Editing a nanobody against a TusA family sulfurtransferase

The surface this nanobody covers is a patch of strands and loops formed largely by the N-terminal part of its target, a TusA family sulfurtransferase from Neobacillus drentensis. Aliphatic side chains lie next to acidic ones there. Every structure and every effect on binding described below is computed, with nothing measured.

Target sequence: MALHYIPDLIYDGELAGIGELINNLLLKMGSLERGQIIEVIFNDPSARENLQAWCSVQNFTILDKKDFGSTSYYFIKKY

Starting nanobody: EVQLVESGGGVVQPGGSLRLSCVASRISSRIKYMAWYRQTPGNQRDWLATILRDGLTGYADSVKGRFTVSRDNAKNTVYLQMNSLRPEDTALYYCRDLVKGYWGQGTLVTVSS

Predicted structure:
């Protein structure tokens, strides 16, 4: 199976709740250069809309999102 | 400080094969999501291959079909199998931990007649 987007960094948030997820993601995004991509893995379906809204406010672009059961795999680009 | 150790580099003739290994230098470090890069003098490191979850891989066009990335979780090791090697594959090869952002020290591959 082939990757469509190649991440420069990965945040594995499978054990994180929404507050921890957002805080840790903010820190990881701070370490990226503009144009770089992070893959975010999280295991909380209730976080999907909050993360999308948060990205919109932060000027981060969700390039792709996949959901398999309760686990989500989002590719987010920093502008 | 070096967190990852590449090995398996060497001198081979064109058309030959090598398998590179990447292992964490400390036992407590898990190798999970990894990428391979290479660098020639005076140039930036070029991305070659990425392995995330089992079965999820990506390759640069320049190596697709010739290089294969794989992982052995029991040995905490990621491999780069390089086949049909060419002189332009001569470079210093690095692995990178995509979760931590760590780089290895590199292993030299020389492909020459």
């Amino acid at each position: 199976m082939a990757l469509h987007y190649i991440p420069d960094l990965i945040y594995d948030g499978e054990l994180a709740g929404i507050g921890e997820l957002i805080n840790n993601l903010l820190l990881k995004m701070g370490s990226l250069e503009r144009g770089q991509i992070i893959e975010v893995i999280f295991n909380d379906p209730s976080a999907r809309e909050n993360l999308q809204a948060w990205c919109s406010v932060q000027n981060f672009t969700i390039l792709d999102k996949k959901d398999f059961g309760s686990t989500s795999y989002y590719f987010i680009k920093k502008y | 400080e070096v967190q990852l150790v590449e090995s398996g580099g060497g001198v081979v003739q064109p058309g030959g094969s090598l398998r590179l290994s990447c292992v964490a230098s400390r036992i407590s470090s898990r190798i999970k999501y990894m990428a391979w890069y290479r660098q020639t003098p005076g140039n930036q490191r070029d991305w070659l291959a990425t392995i995330l979850r089992d079965g999820l891989t990506g390759y640069a066009d320049s190596v697709k079909g010739r290089f294969t990335v794989s992982r052995d979780n029991a040995k905490n090791t990621v491999y780069l199998q390089m086949n049909s090697l060419r002189p332009e594959d001569t470079a210093l090869y690095y692995c990178r931990d995509l979760v931590k952002g760590y780089w290895g020290q590199g292993t030299l591959v020389t492909v020459s007649s």

Numbering runs sequentially along each chain rather than following an antibody scheme. In the starting model, the binder's CDR1 lies over target Ile10, Asp12 and Ile41, while CDR2 reaches from Met1 and Leu3 to Glu39 and Tyr73. CDR3 hydrogen bonds to the target backbone at Asp8 and Ile10, and framework Trp47 rests on target Ile6.

The first design is Lys32Arg/Leu98Glu. Lys32 in CDR1 forms a salt bridge with target Asp12, and Leu98 in CDR3 holds target Ile10 through both packing and a backbone hydrogen bond. The pair ranks far lower than the start and is dropped. No reliable binding pose emerges, possibly because glutamate brings a negative charge to a hydrophobic contact flanked by target aspartates.

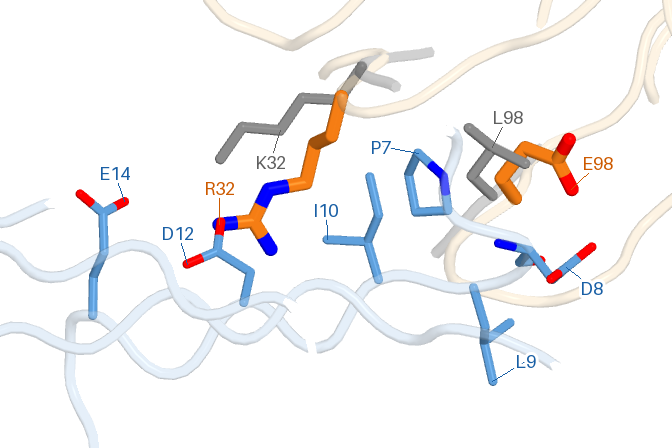
Leu98Glu and Lys32Arg are laid onto the earlier pose near target Ile10 and Asp12, with old side chains gray, new ones orange and target residues blue. Here and below, any dashes link polar atoms that lie close in one sampled model; the text follows the consensus of the predictions, so the two can differ.

Next comes Leu52Tyr/Arg96Tyr. Leu52 in CDR2 sits against target Leu3 and Ile10, and Arg96 in CDR3 hydrogen bonds to the backbone of target Asp8. This design is far superior by the score, and both edits carry forward. Tyr52 contacts target Met1, Glu39, Ile41 and Tyr73 and hydrogen bonds to Glu39, while Tyr96 keeps the bond to Asp8 and adds packing there.

The pose shifts as well. Binder Tyr33 gains packing and a hydrogen bond with target Asp12, Lys32 loses its salt bridge, and Trp47 reaches target Leu3. Binder Arg53 leaves Glu39 and Tyr73 and now pairs with target Asp12 and Glu14. Tyrosine plausibly suits this mixed surface by offering both a broad ring and a hydrogen bond donor, though neither edit can be credited alone.

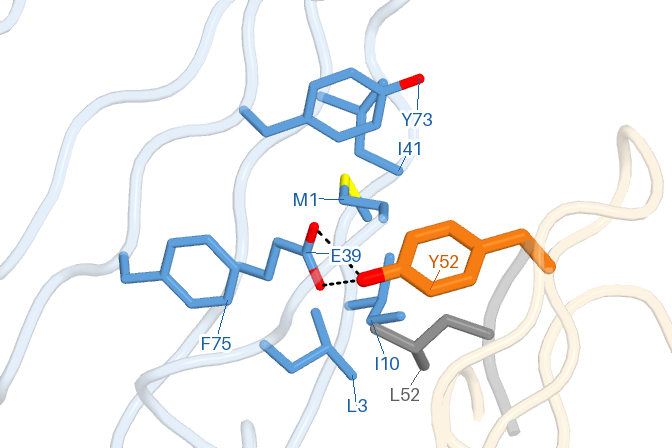
Leu52Tyr is shown among target Met1, Leu3, Glu39, Ile41 and Tyr73.

Arg53Lys/Leu98Arg changes the CDR2 arginine that bridges target Asp12 and Glu14, along with the leucine now lying against target Pro7 and Ile10. It ranks far below the best design so far, and its placement is uncertain. Lysine preserves the charge at 53, so my suspicion falls on the long, charged arginine in a nonpolar spot.

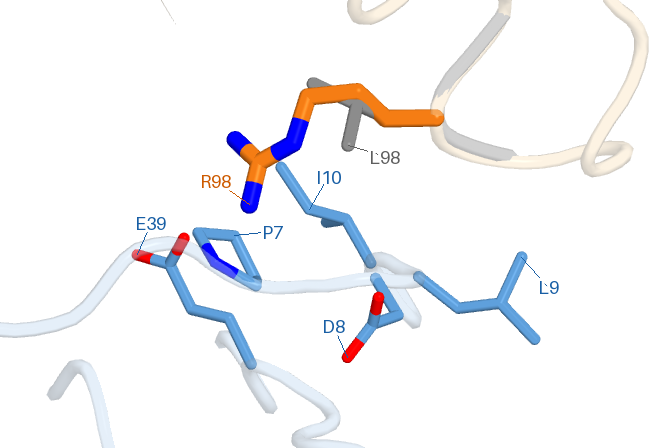
Leu98Arg is overlaid on the earlier pose beside target Pro7 and Ile10.

In Tyr52Phe/Tyr96His, the residues replaced are the tyrosines bonded to target Glu39 and the Asp8 backbone. The result is far inferior by the score, with no dependable pose. Phenylalanine lacks the hydroxyl for Glu39 and histidine has a shorter reach toward Asp8, so either could be responsible.

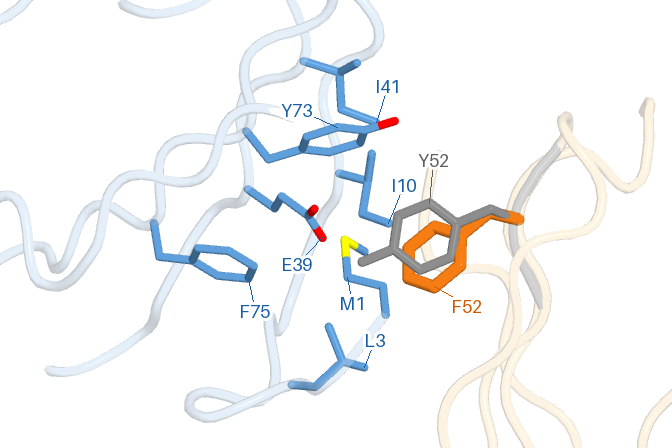
Tyr52Phe appears on the earlier pose with target Glu39, Ile41 and Tyr73.

Leu98Met/Val99Ala edits neighbors in CDR3. Leu98 covers target Pro7 and Ile10, and the backbone of Val99 hydrogen bonds to Lys28 on a target helix. The design ranks lower. Met98 reproduces the leucine's contacts, but Ala99 loses the hydrogen bond and only grazes target Leu9, Ile10 and Lys28. That loss, or methionine's greater flexibility, may explain the drop.

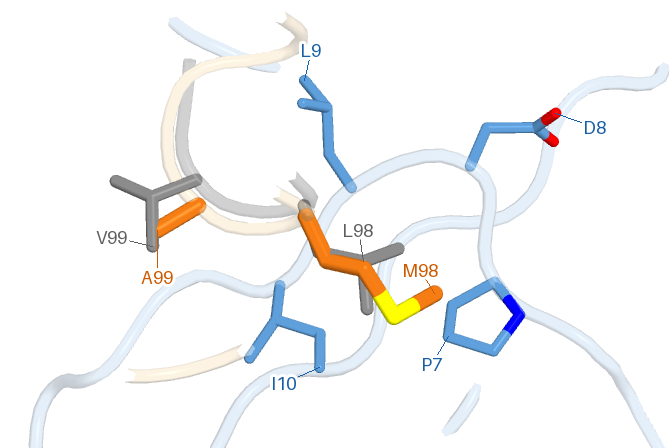
Leu98Met and Val99Ala are drawn along target Pro7 through Ile10.

Tyr33Pro/Gly101Lys replaces a CDR1 tyrosine that lies across target Ile10, Asp12 and Ile41 and bonds to Asp12, plus a CDR3 glycine that just brushes target Leu9. By the score it is far inferior. The binder cannot be placed with confidence, perhaps because proline removes the aromatic ring and hydroxyl while constraining the backbone.

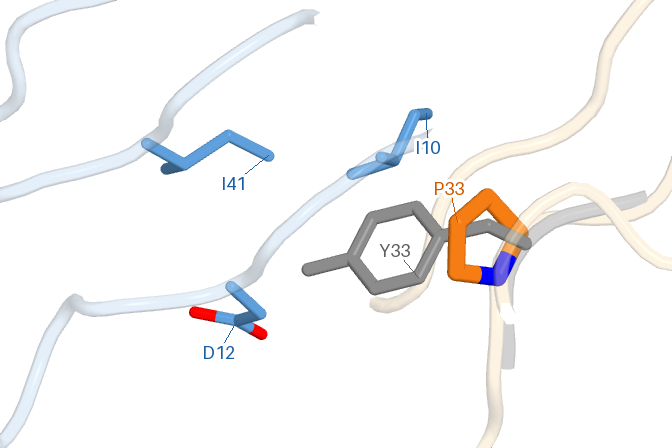
Tyr33Pro is set on the earlier pose against target Ile10, Asp12 and Ile41.

With Tyr52Met/Lys100Asn, the binder exchanges the ring at target Glu39 and Ile41 and a CDR3 lysine in faint contact with target Leu9. This one ranks far lower and gives no trustworthy pose. Since Lys100 contributes little contact, losing the tyrosine's flat surface and hydroxyl seems the likelier cause.

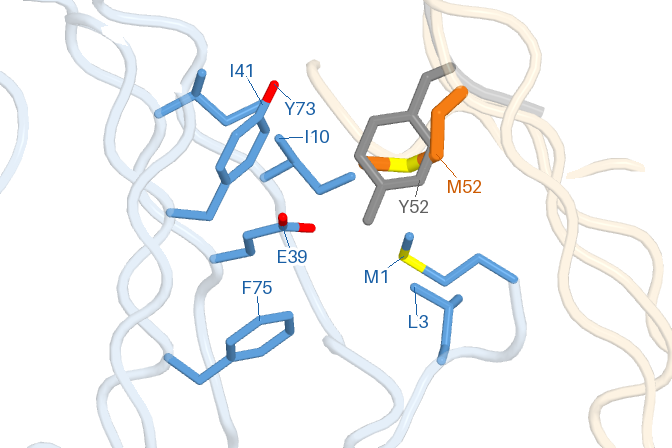
Tyr52Met is shown with target Met1, Glu39, Ile41 and Tyr73.

Arg53Tyr/Tyr96Arg swaps out the partner of target Asp12 and Glu14 and restores the original arginine beside target Asp8. The combination is far inferior by the score, and no clear pose is found. It removes a positive charge facing two carboxylates and a ring that packed against Asp8, and both may matter.

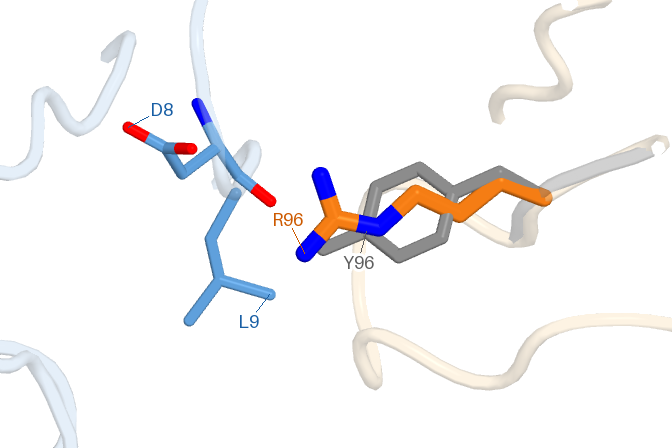
Tyr96Arg is placed on the earlier pose near target Asp8 and Leu9.

Thr57Ser/Gly101Phe works at the rim, where Thr57 in CDR2 now only skims target Met1 and Gly101 skims target Leu9. It ranks lower than the best design so far. Ser57 stays marginal, Phe101 packs against Leu9, and binder Leu98 trades target Pro7 for Asp8. These contacts do not readily explain the decline.

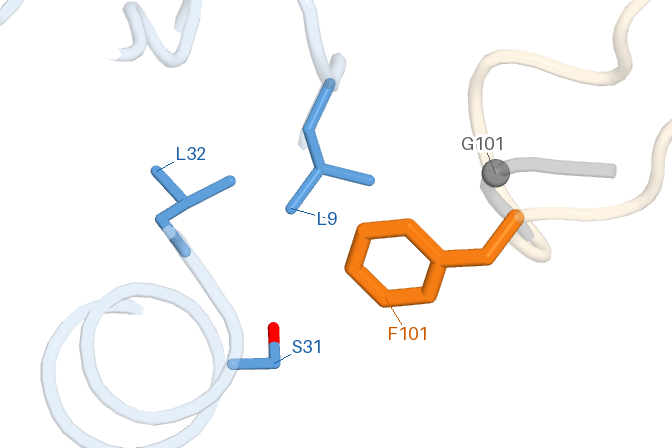
Gly101Phe is drawn with target Leu9, Ser31 and Leu32.

Arg53Ser/Leu98Gln puts neutral polar residues in place of the arginine at target Asp12 and Glu14 and the leucine at target Pro7 and Ile10. The design ranks far lower, with its pose unresolved. Giving up charge pairing and hydrophobic packing together is a likely reason.

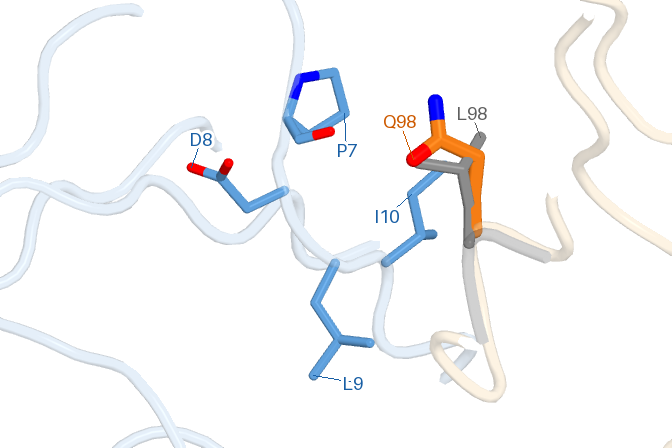
Leu98Gln appears beside target Pro7, Asp8, Leu9 and Ile10.

Tyr52Val/Leu56Phe stays within CDR2. Tyr52 spans target Met1, Glu39, Ile41 and Tyr73, whereas Leu56 hardly reaches Tyr73. By the score, the pair is far inferior. Val52 contacts only target Leu3, and Phe56 settles on Met1 and Leu3. Binder Lys32 regains target Asp12, Thr57 pairs with the Leu3 backbone and Val99 meets Ile10, but Tyr33 and Arg53 lose their bonds to Asp12 and Trp47 leaves Leu3. The new contacts apparently cannot replace those around the acidic residues.

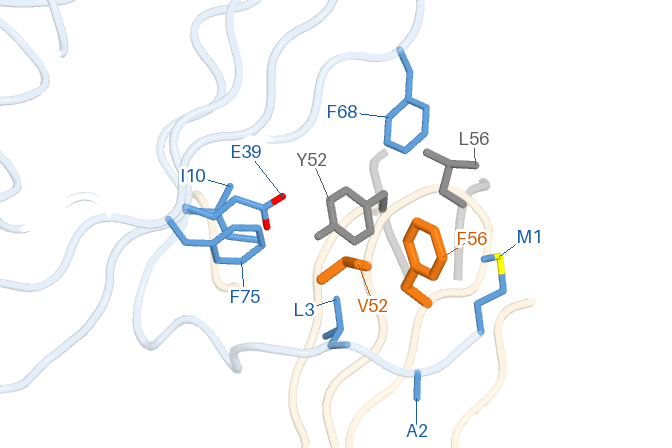
Tyr52Val and Leu56Phe are shown with target Met1, Leu3, Ile10 and Glu39.

Tyr33Pro/Leu98Asn alters two residues that share target Ile10, with Tyr33 also bonding to target Asp12. It ranks far lower. No convincing complex is predicted, which would fit a loss of cover over Ile10, a distorted CDR1, or both.

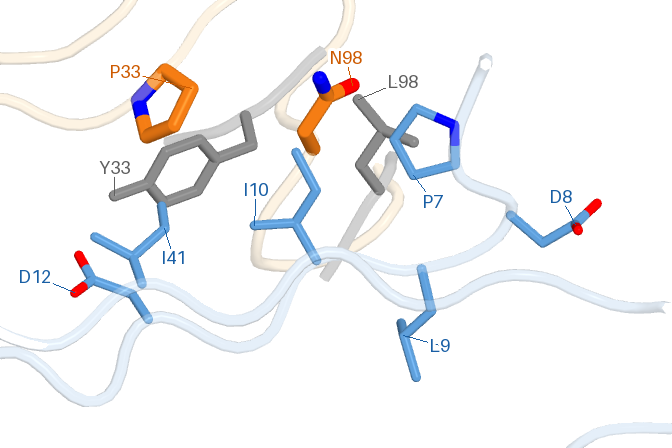
Leu98Asn and Tyr33Pro are drawn around target Pro7, Ile10, Asp12 and Ile41.

Gly58Phe/Val99Ser changes a CDR2 glycine that scarcely meets target Met1 and Leu3, and the valine whose backbone bonds to target Lys28. This design ranks higher and becomes the best design so far, with both edits kept. Phe58 packs against Met1 and Leu3, and Ser99 retains the backbone bond. Binder Lys32 gains a salt bridge to target Glu14, Tyr52 trades target Met1 and Tyr73 for Ile10, and Leu98 leaves target Pro7. A ring covering two nonpolar side chains is an appealing explanation, but the serine's share is not separated out.

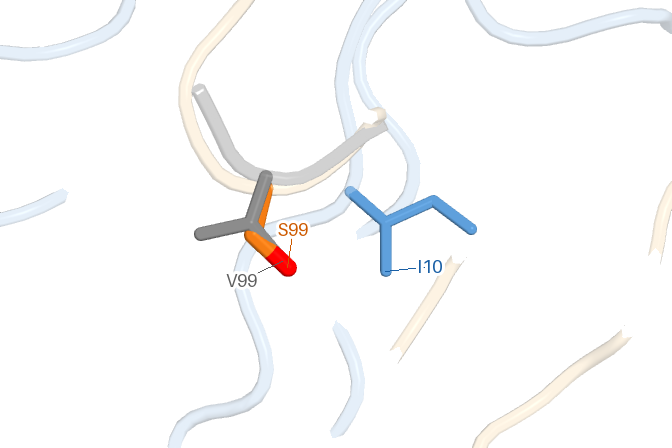
Val99Ser is shown next to target Ile10.

On that background, Tyr52Arg/Leu98Val replaces the tyrosine over target Ile10, Glu39 and Ile41 and the leucine paired with Ile10. It is far inferior by the score and lacks a reliable pose. Arginine could in principle pair with Glu39, but it may fit the isoleucines poorly, and valine has less reach than leucine.

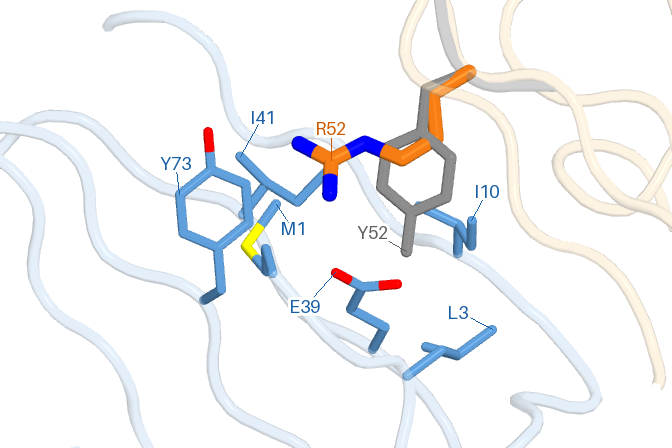
Tyr52Arg is overlaid on the earlier pose near target Ile10, Glu39 and Ile41.

Tyr33Thr/Leu98Ser brings small hydroxyl side chains to two positions touching target Ile10, of which Tyr33 also engages Asp12 and Ile41. The design ranks lower. In a shifted pose, Thr33 keeps Ile41 and the Asp12 hydrogen bond but loses Ile10, while Ser98 still touches Ile10 and moves its backbone bond to Asp12. Among other changes, binder Arg30 gains target Glu14, Tyr52 loses Ile10 and Phe58 loses target Met1. Thinner hydrophobic cover may be the cost.

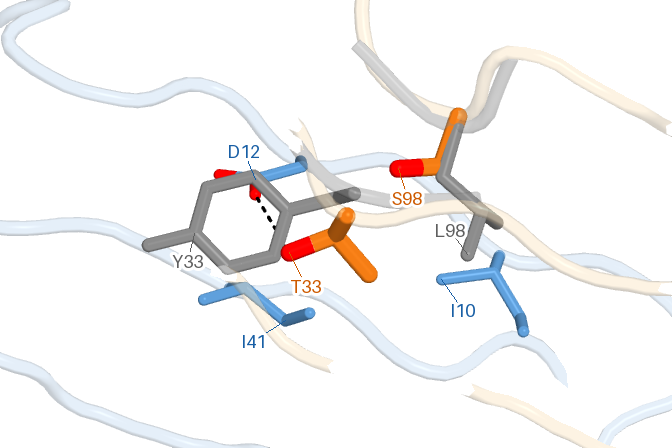
Tyr33Thr and Leu98Ser appear with target Ile10, Asp12 and Ile41, with the old binder laid onto the new pose.

Tyr33Phe/Arg53Pro edits the tyrosine that hydrogen bonds to target Asp12 and the arginine that bridges Asp12 and Glu14. It is inferior by the score. Phe33 keeps the packing without the hydrogen bond, Pro53 makes no lasting contact, and binder Lys32 loses Glu14. The acidic patch is left short of partners, which probably accounts for the result.

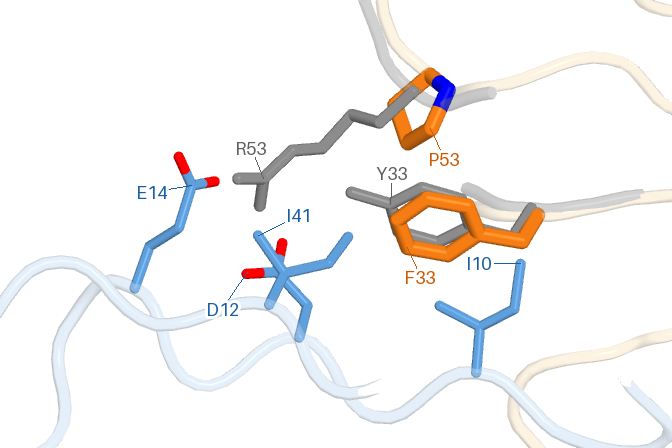
Tyr33Phe and Arg53Pro are drawn with target Ile10, Asp12, Glu14 and Ile41.

Tyr33Trp/Tyr52Thr enlarges one side chain and shrinks another over target Ile10 and Ile41, where the tyrosines bond to Asp12 and Glu39 respectively. This ranks far lower, and the model settles on no firm pose. Tryptophan may crowd the site, while threonine is probably too short to stand in for Tyr52.

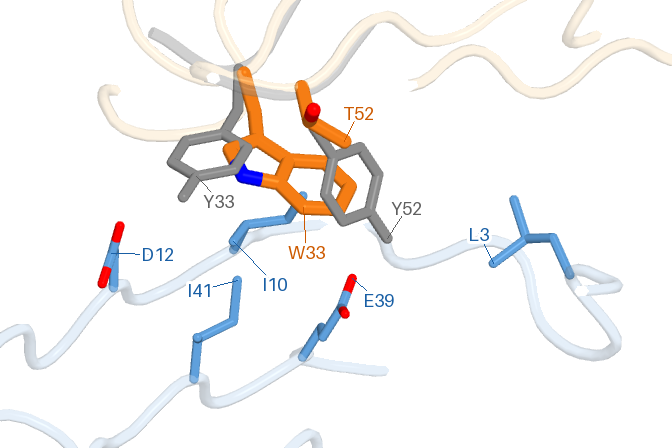
Tyr33Trp and Tyr52Thr are set on the earlier pose by target Ile10, Asp12, Glu39 and Ile41.

Tyr52Trp/Phe58Ser changes the ring bonded to target Glu39 and the ring lying on target Met1 and Leu3. The outcome is far inferior by the score, with no credible placement. The bulkier indole may not reproduce tyrosine's hydrogen bond geometry, and serine offers little nonpolar surface.

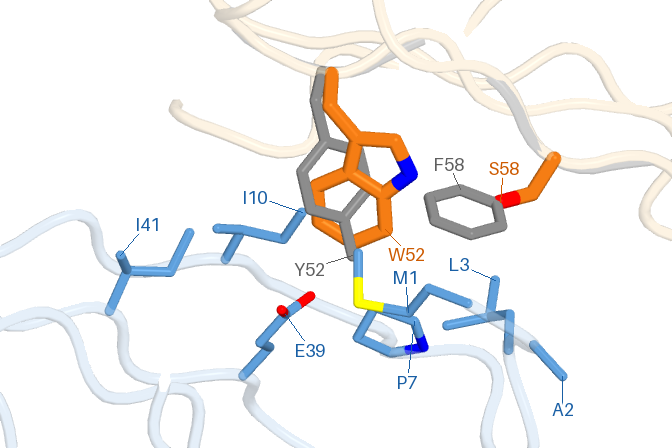
Tyr52Trp and Phe58Ser are laid onto the earlier pose near target Met1, Leu3, Glu39 and Ile41.

Arg53Lys/Phe58Tyr substitutes the arginine at target Asp12 and Glu14 and the phenylalanine at target Met1 and Leu3. It ranks about level with the best design so far and is not adopted. Lys53 keeps both salt bridges and Tyr58 keeps the packing, although binder Lys32 loses Glu14. Positive charge and an aromatic ring seem to be what these positions need. This also points to Leu98Arg as the trouble in the earlier Arg53Lys design, though the background differs.

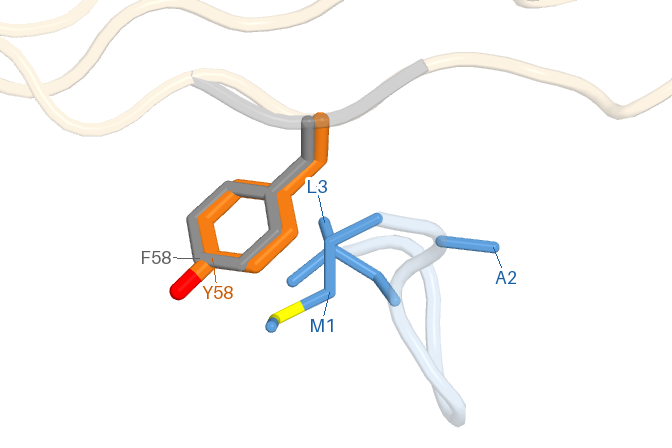
Phe58Tyr is shown beside target Met1, Ala2 and Leu3.

The best design overall is Leu52Tyr/Gly58Phe/Arg96Tyr/Val99Ser. It ranks far higher than the start, and its interface is predicted with moderate confidence.

Final sequence: EVQLVESGGGVVQPGGSLRLSCVASRISSRIKYMAWYRQTPGNQRDWLATIYRDGLTFYADSVKGRFTVSRDNAKNTVYLQMNSLRPEDTALYYCYDLSKGYWGQGTLVTVSS

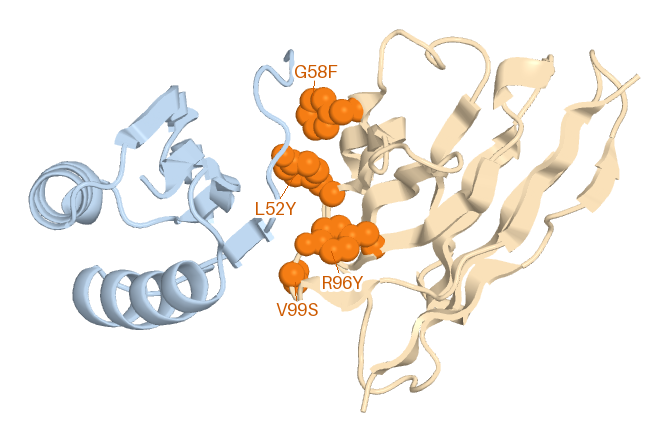
The whole final complex has the target in pale blue and the binder in pale orange, with side chains that differ from the start as orange spheres.

For this target, the predictions favor covering Ile10 and Ile41 while giving the nearby carboxylates polar partners. Binder Tyr33 and Tyr52 do both jobs, bonding to target Asp12 and Glu39. Leu98 adds packing and a backbone bond at target Ile10, and Tyr96 bonds to the Asp8 backbone. Around that core, the preferred designs have arginine or lysine at 53 facing target Asp12 and Glu14, and phenylalanine or tyrosine at 58 over target Met1 and Leu3, with Trp47 covering Leu3 and Ile6. Binder position 99 reaches target Lys28 through its backbone, with either serine or valine.

The predictions argue against replacing Tyr33 or Tyr52, putting a charge at 98, or removing the positive charge at 53. Extra rings at binder positions 56 and 101 add contacts but appear only in lower-ranking designs. Because every edit comes paired with another, these preferences are inferences about predicted binding.